# Editing an antibody against an AsnC family protein

Our target was an AsnC family protein from Saccharopolyspora: MGLQALIGVFAAAGTTREALTALLTEQEEIARAWTTAGSADALALIHARDSDHLEQIILRLQRTKAVVHTRTQILLTELVSRG

We began with this antibody Fv, numbered sequentially along each chain: VH: EVQLVQSGAEVKKPGASVKVSCKASGYTFTIFFIYWVRQAPGQGLEWIGEIYALDSDTNFNEKFKSRATLTVDTSTSTAYLELSSLRSEDTAVYYCARFNSNSYWGQGTLVTVSS VL: DIQMTQSPSSLSASVGDRVTITCKASQNIGLNLAWFQQKPGKAPKGLIYSASSLASGVPSRFSGSGSGTDFTLTISSLQPEDFATYYCQQASRTTVTFGQGTKVEIK

Predicted structure:
Amino acid sequence: MGLQALIGVFAAAGTTREALTALLTEQEEIARAWTTAGSADALALIHARDSDHLEQIILRLQRTKAVVHTRTQILLTELVSRG
Amino acid sequence: EVQLVQSGAEVKKPGASVKVSCKASGYTFTIFFIYWVRQAPGQGLEWIGEIYALDSDTNFNEKFKSRATLTVDTSTSTAYLELSSLRSEDTAVYYCARFNSNSYWGQGTLVTVSS
Amino acid sequence: DIQMTQSPSSLSASVGDRVTITCKASQNIGLNLAWFQQKPGKAPKGLIYSASSLASGVPSRFSGSGSGTDFTLTISSLQPEDFATYYCQQASRTTVTFGQGTKVEIK
């Protein structure tokens, strides 16, 4: 199988929500993404084949100047799933 | 529906300059680099440089650094390459491109430099 | 400077053949490798990004593998429309480098 991860995305000063949305939409591996009320500007749910693929997704996000930092949490067991 | 549409072919004399345009549509222009790549007849692809559309920050292939100027006009979503002091070996097809996950290329602009 | 060396520079093949093209980077580039197809008189078309990810609309007979310095593009069963020149590419934060190209011709 692959792995799932949540990536916290920290945008550069002056990056609009529209621009961040456009960048995240470009990434086929992102299943869902949200703005958050926490420290990150966005949180993205990612499906990757393995950890090397995950690293490449992170590097691709940072290829633009819109993303300055990321924080990754690999998701393990799903404890609750409601429709 | 991402499109990069380039200006038409040019014929120039040695020593002149050429300015090629690349109009982008179908994506958020300001948060991606525009890359410029050329291909001489029968030859491979050669990177010239890149420009970040929001702030005009550039990186260049050292070979072109002294002769190439990259600019953008964000109001028209258009990037420009100007190459000065042209020589016959600058005869090539010039492409603009946008690379991220998917890649999009302009149709190419033939620049012919002959005496 | 990162140099990209493709092998072979050209090959002849028949429809249905399995074709393998290699690309070697002069230093470790992780998975930061793309493959492009170019037909005469046309702009290049993206095939593979991040070493093994298939670009949108690209047939599944194309695949990429490798990491670090050694990369491979494979066409599992060559089709008439696959006769073209193929380029590998790396794009770092400050430079972009292409391989010299591999021409795939009809045998």

Every structure and change in binding here was predicted by computer, and none was measured at the bench.

## 1. Light-chain L to R at position 31

Incorporating L to R at light-chain position 31, in CDR-L1, was predicted to reduce affinity. The leucine had rested against target D52, H53 and Q56. Arginine might have seemed a natural partner for that aspartate, but the mutant could not be placed reliably on the target, so its contacts offered no explanation. The starting design remained the parent sequence.

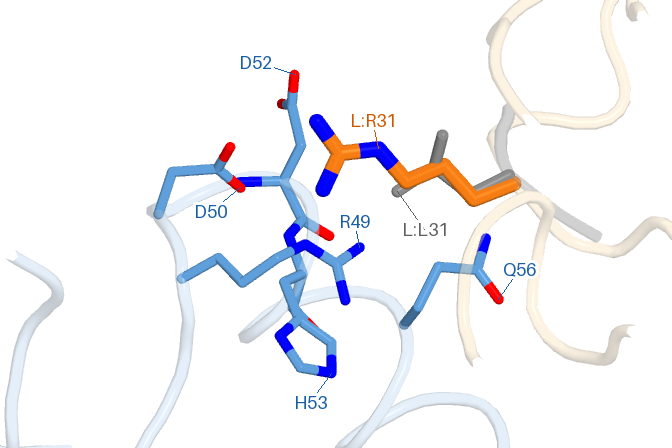
Light-chain L to R at position 31, overlaid on the parent's pose, with the old side chain gray, the new one orange, and target R49, D50, D52, H53 and Q56 blue. Throughout, dashed lines are the polar contacts of just the one model drawn; the description keeps to bonds found in a majority of the models.

## 2. Light-chain S to F at position 92

The mutant with S to F at light-chain position 92, in CDR-L3, looked like neither a better nor a worse predicted binder than the parent sequence. The serine's backbone had hydrogen-bonded to target R63, whereas phenylalanine found no lasting partner. Light-chain R93 also lost its hydrogen bond to target Q62. Apparently these bonds mattered little, and the edit was left behind.

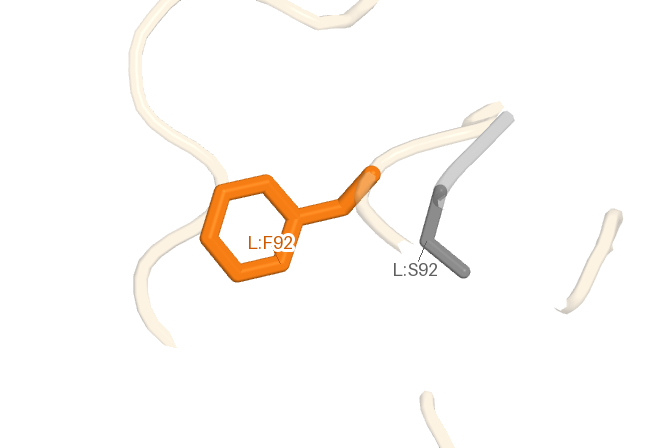
Light-chain S to F at position 92, with the parent overlaid on the mutant's pose and no target residue near enough to show.

## 3. Light-chain S to A at position 52

Upon changing S to A at light-chain position 52, in CDR-L2, the complex was predicted to form more readily. The serine had hydrogen-bonded to target R49, which alanine only grazed, so the local contact did not explain the gain.

Elsewhere, heavy-chain N100 gained a hydrogen bond to the backbone of target E26. Heavy-chain S101 stopped leaning on target R60 and settled against E28, bonding to its backbone, while light-chain R93 lost its bond to target Q62. The benefit may have come from this rearrangement. This mutant became the parent sequence.

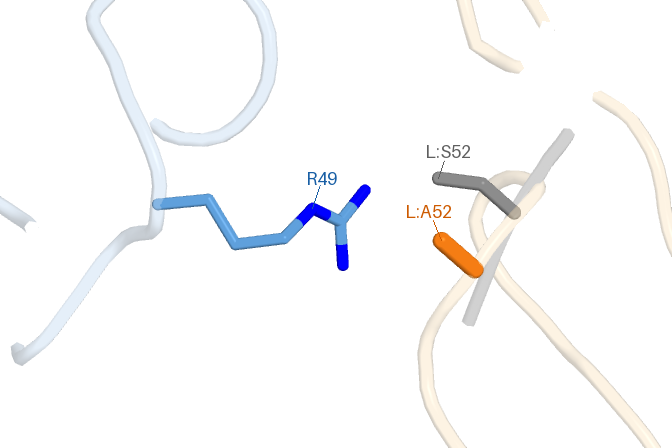
Light-chain S to A at position 52, beside target R49.

## 4. Light-chain N to S at position 32

For N to S at light-chain position 32, in CDR-L1, the computed effect on binding was neutral. The asparagine had only brushed target Q56, and serine formed a hydrogen bond with it. However, the backbone of light-chain S92 lost its bond to target R63, perhaps cancelling the gain. The parent sequence stayed as it was.

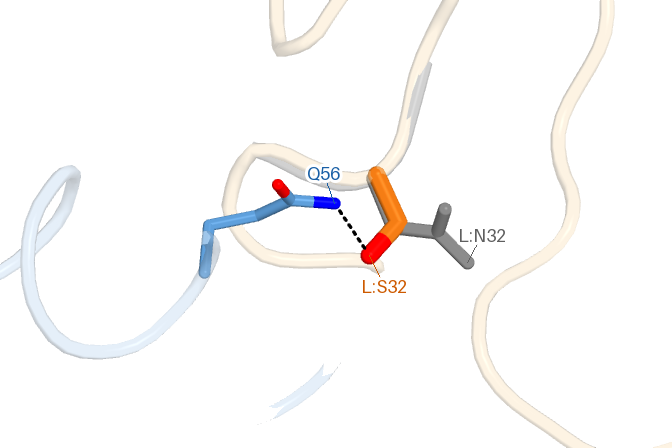
Light-chain N to S at position 32, beside target Q56.

## 5. Heavy-chain F to W at position 33

Incorporating F to W at heavy-chain position 33, in CDR-H1, was predicted to boost affinity greatly. Phenylalanine had scarcely reached target R63. Tryptophan, with its larger ring system and an NH donor, lay against R63 and hydrogen-bonded to its backbone.

Heavy-chain Y52 and the backbone of heavy-chain I31 also gained hydrogen bonds to target T64. In exchange, heavy-chain Y35 and light-chain S92 lost their bonds to target R63, and heavy-chain N100 lost its bond to the backbone of target E26. A closer fit around R63 and T64 plausibly outweighed those losses. The edit was carried forward.

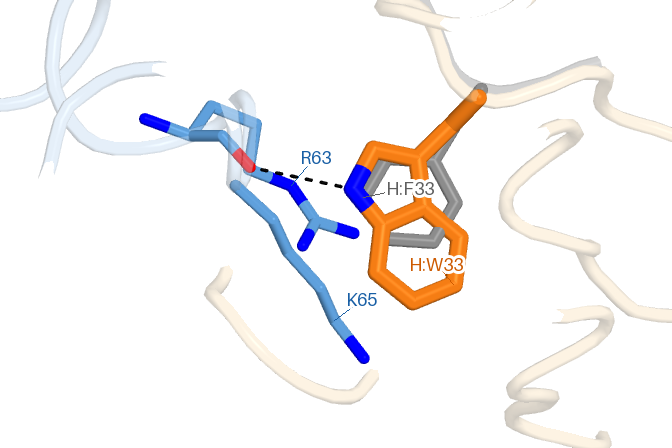
Heavy-chain F to W at position 33, with target R63 and K65.

## 6. Heavy-chain R to Y at position 98

The mutant with R to Y at heavy-chain position 98, in CDR-H3, looked like a worse binder than the parent sequence in the prediction. Arginine had formed a salt bridge with target E26. Tyrosine still touched that glutamate and hydrogen-bonded to it, which suggested that the missing ingredient was the positive charge. The arginine stayed.

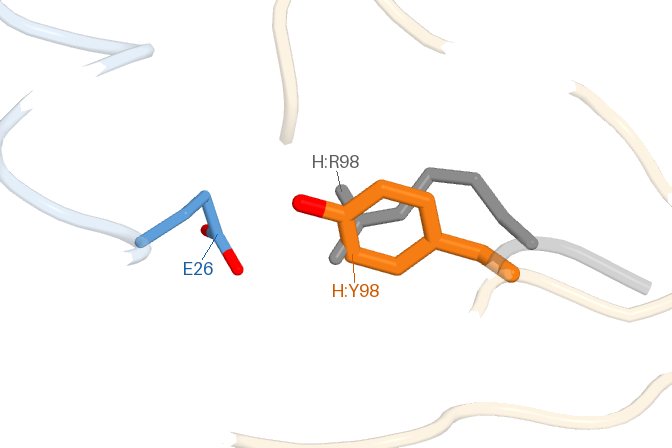
Heavy-chain R to Y at position 98, beside target E26.

## 7. Heavy-chain D to I at position 57

Upon changing D to I at heavy-chain position 57, in CDR-H2, the complex was predicted to form far less readily. Aspartate had sat against target K65 in a salt bridge, while isoleucine hardly met the lysine. Heavy-chain Y52 also lost a hydrogen bond to the backbone of target A66. Removing a charged partner from K65 was the likely cost, and the edit was dropped.

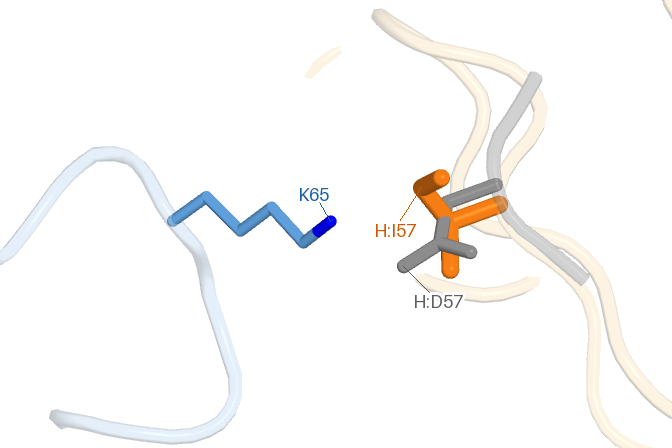
Heavy-chain D to I at position 57, beside target K65.

## 8. Light-chain R to N at position 93

For R to N at light-chain position 93, in CDR-L3, the predicted effect on binding was neutral. Both residues hydrogen-bonded to target R63 through their own backbone, which probably explained why the side chain could change. Heavy-chain Y35 regained its bond to target R63, and light-chain Y49 lost its packing against target E29. The edit was not kept.

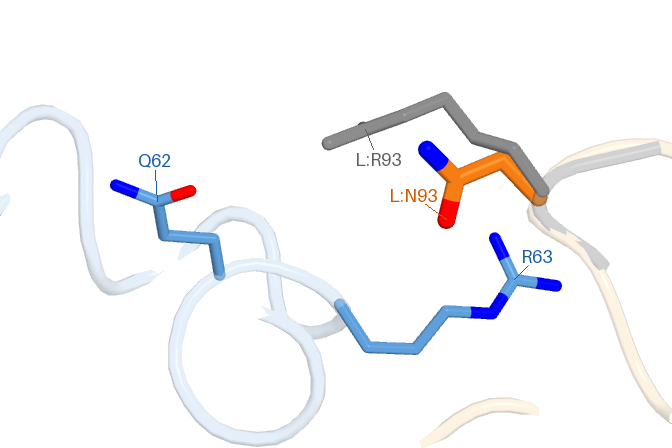
Light-chain R to N at position 93, with target Q62 and R63.

## 9. Heavy-chain T to M at position 28

Incorporating T to M at heavy-chain position 28, in CDR-H1, raised the computed affinity. Threonine had rested only on target A19, whereas methionine stretched across E18, A19 and A22. Alanines leave a shallow, nonpolar surface on a helix, and a long, flexible side chain likely covered it better. This mutant became the parent sequence.

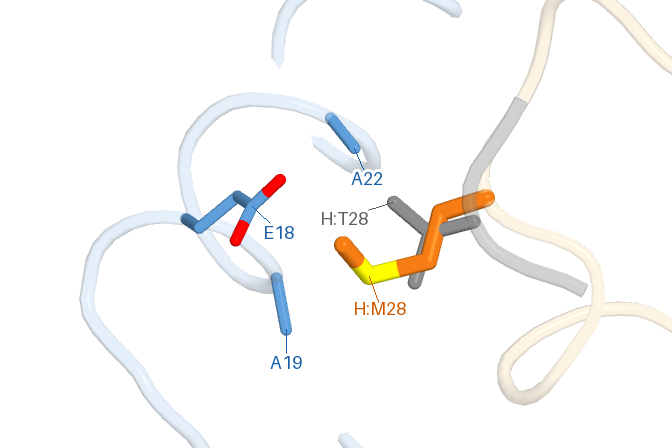
Heavy-chain T to M at position 28, with target E18, A19 and A22.

## 10. Heavy-chain D to Y at position 57

The mutant with D to Y at heavy-chain position 57 looked like a far worse predicted binder than the parent sequence. Tyrosine preserved the packing against target K65 but could not make the salt bridge. Heavy-chain M28 also slipped off target A22, and heavy-chain N100 lost its hydrogen bond to target Q27. Together with the isoleucine result, this pointed to a need for negative charge here. The aspartate stayed.

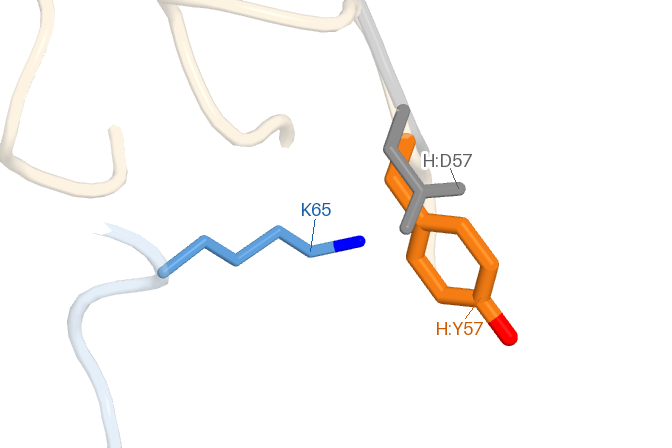
Heavy-chain D to Y at position 57, beside target K65.

## 11. Heavy-chain S to T at position 101

Upon changing S to T at heavy-chain position 101, in CDR-H3, the modelled complex formed about as readily as before. Threonine kept the hydrogen bond to the backbone of target E26, but traded serine's bond to R60 for packing against Q27, E28 and R60. Heavy-chain N100 regained its bond to the backbone of target E26, while heavy-chain I31 left target A66. The exchange seemed even, and serine was retained.

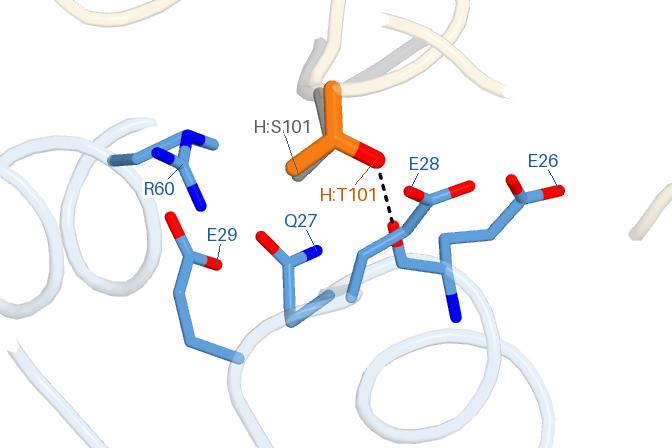
Heavy-chain S to T at position 101, with target E26, Q27, E28, E29 and R60.

## 12. Light-chain S to L at position 50

For S to L at light-chain position 50, in CDR-L2, the computed effect on binding was unfavorable. Leucine kept the backbone hydrogen bond to target R49 and pressed against H53, Q56 and R60, but gave up serine's hydrogen bond to R60.

Heavy-chain N100 switched from packing against target R60 to hydrogen-bonding with it, and lost its bond to Q27. Light-chain Y49 gained a bond to target E29, and heavy-chain I31 left target A66. This polar patch seemed to prefer a small hydroxyl to nonpolar bulk. The edit was discarded.

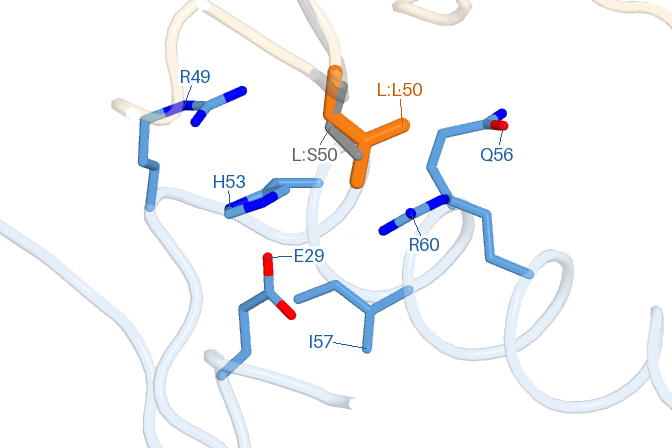
Light-chain S to L at position 50, with target E29, R49, H53, Q56, I57 and R60.

## 13. Light-chain N to S at position 32

Incorporating N to S at light-chain position 32, now in a parent sequence carrying heavy-chain W33 and M28, left predicted affinity essentially unaltered. Serine again turned a glancing contact with target Q56 into a hydrogen bond, while heavy-chain I31 shifted from target A66 to A22. That bond brought no clear benefit in either background, and asparagine remained.

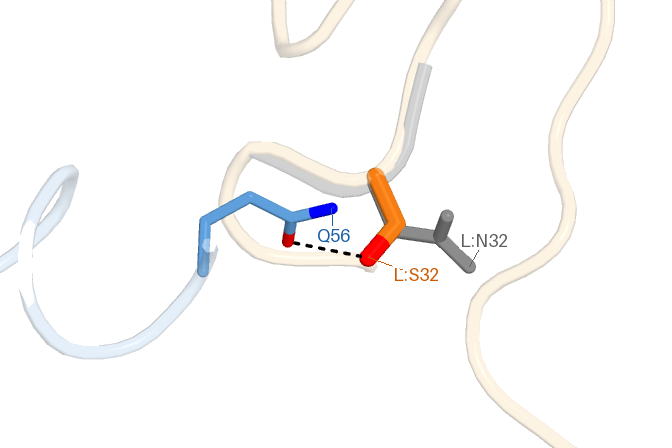
Light-chain N to S at position 32 in the later parent sequence, beside target Q56.

## 14. Light-chain A to E at position 91

The mutant with A to E at light-chain position 91, in CDR-L3, looked no better or worse than the parent sequence in predicted binding. Alanine had made no consistent contact, whereas glutamate formed a salt bridge with target R63. Light-chain N32 also gained packing and a hydrogen bond with target Q56. Since heavy-chain E50 already paired with R63, another acid may have added little. The edit was not carried forward.

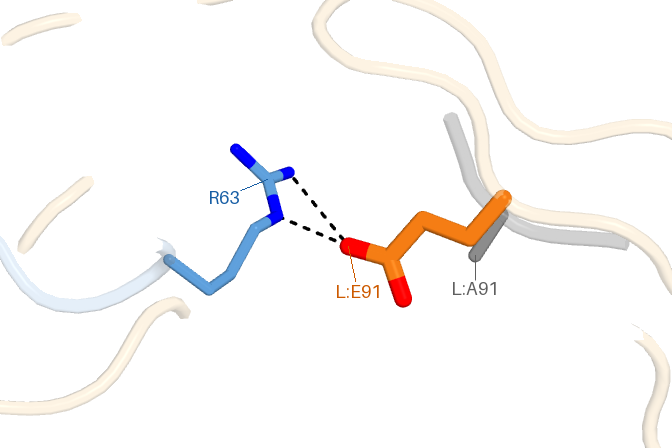
Light-chain A to E at position 91, beside target R63.

## 15. Light-chain A to E at position 55

Upon changing A to E at light-chain position 55, in CDR-L2, the complex was predicted to form about as readily. Neither residue held a stable contact with the target, a likely reason for the indifference. Light-chain Y49 gained a hydrogen bond to target E29, and heavy-chain I31 moved from target A66 to A22. The parent sequence was unchanged.

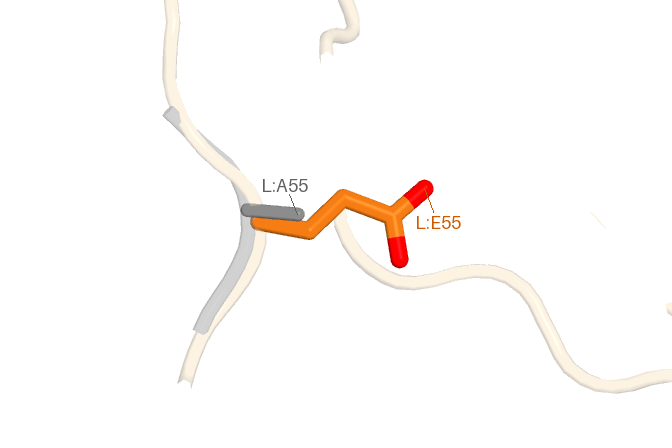
Light-chain A to E at position 55, with no target residue near enough to show.

## What the predictions favored

The best design combined S to A at light-chain position 52, F to W at heavy-chain position 33 and T to M at heavy-chain position 28. Its interface was modelled with confidence, and its predicted binding was far better than the starting design's.

Its sequence was: VH: EVQLVQSGAEVKKPGASVKVSCKASGYMFTIFWIYWVRQAPGQGLEWIGEIYALDSDTNFNEKFKSRATLTVDTSTSTAYLELSSLRSEDTAVYYCARFNSNSYWGQGTLVTVSS VL: DIQMTQSPSSLSASVGDRVTITCKASQNIGLNLAWFQQKPGKAPKGLIYSAASLASGVPSRFSGSGSGTDFTLTISSLQPEDFATYYCQQASRTTVTFGQGTKVEIK

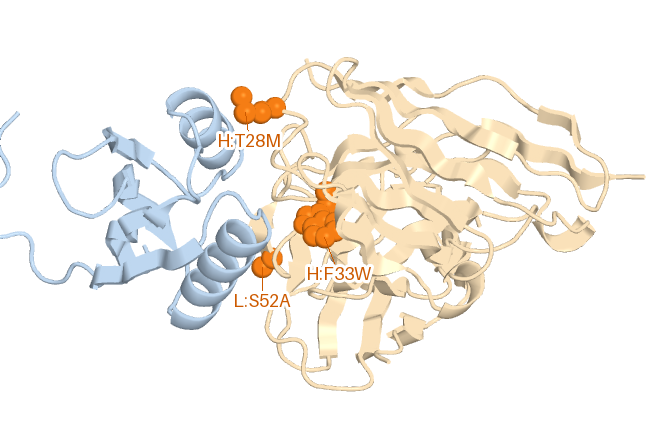
The whole final complex, with the target pale blue, the binder pale orange and the side chains that differed from the start as orange spheres.

So what did this target want? The predictions favored complementary charges, with heavy-chain D57 facing target K65 and heavy-chain R98 facing target E26. Heavy-chain D55 and E50 also formed salt bridges, to target K65 and R63 respectively, though neither was edited. In CDR-H1, the predictions favored a large aromatic hydrogen-bond donor at position 33, against target R63, and a long nonpolar side chain at position 28, over target A19 and A22.

On the light chain, they favored keeping L31 and having small residues in CDR-L2: serine at position 50, bonded to target R60, and alanine at position 52. New polar contacts from light-chain positions 32 and 91 brought no clear gain. The things to avoid were arginine at light-chain position 31, nonpolar bulk at light-chain position 50, and loss of the charge at heavy-chain position 98 or, above all, position 57.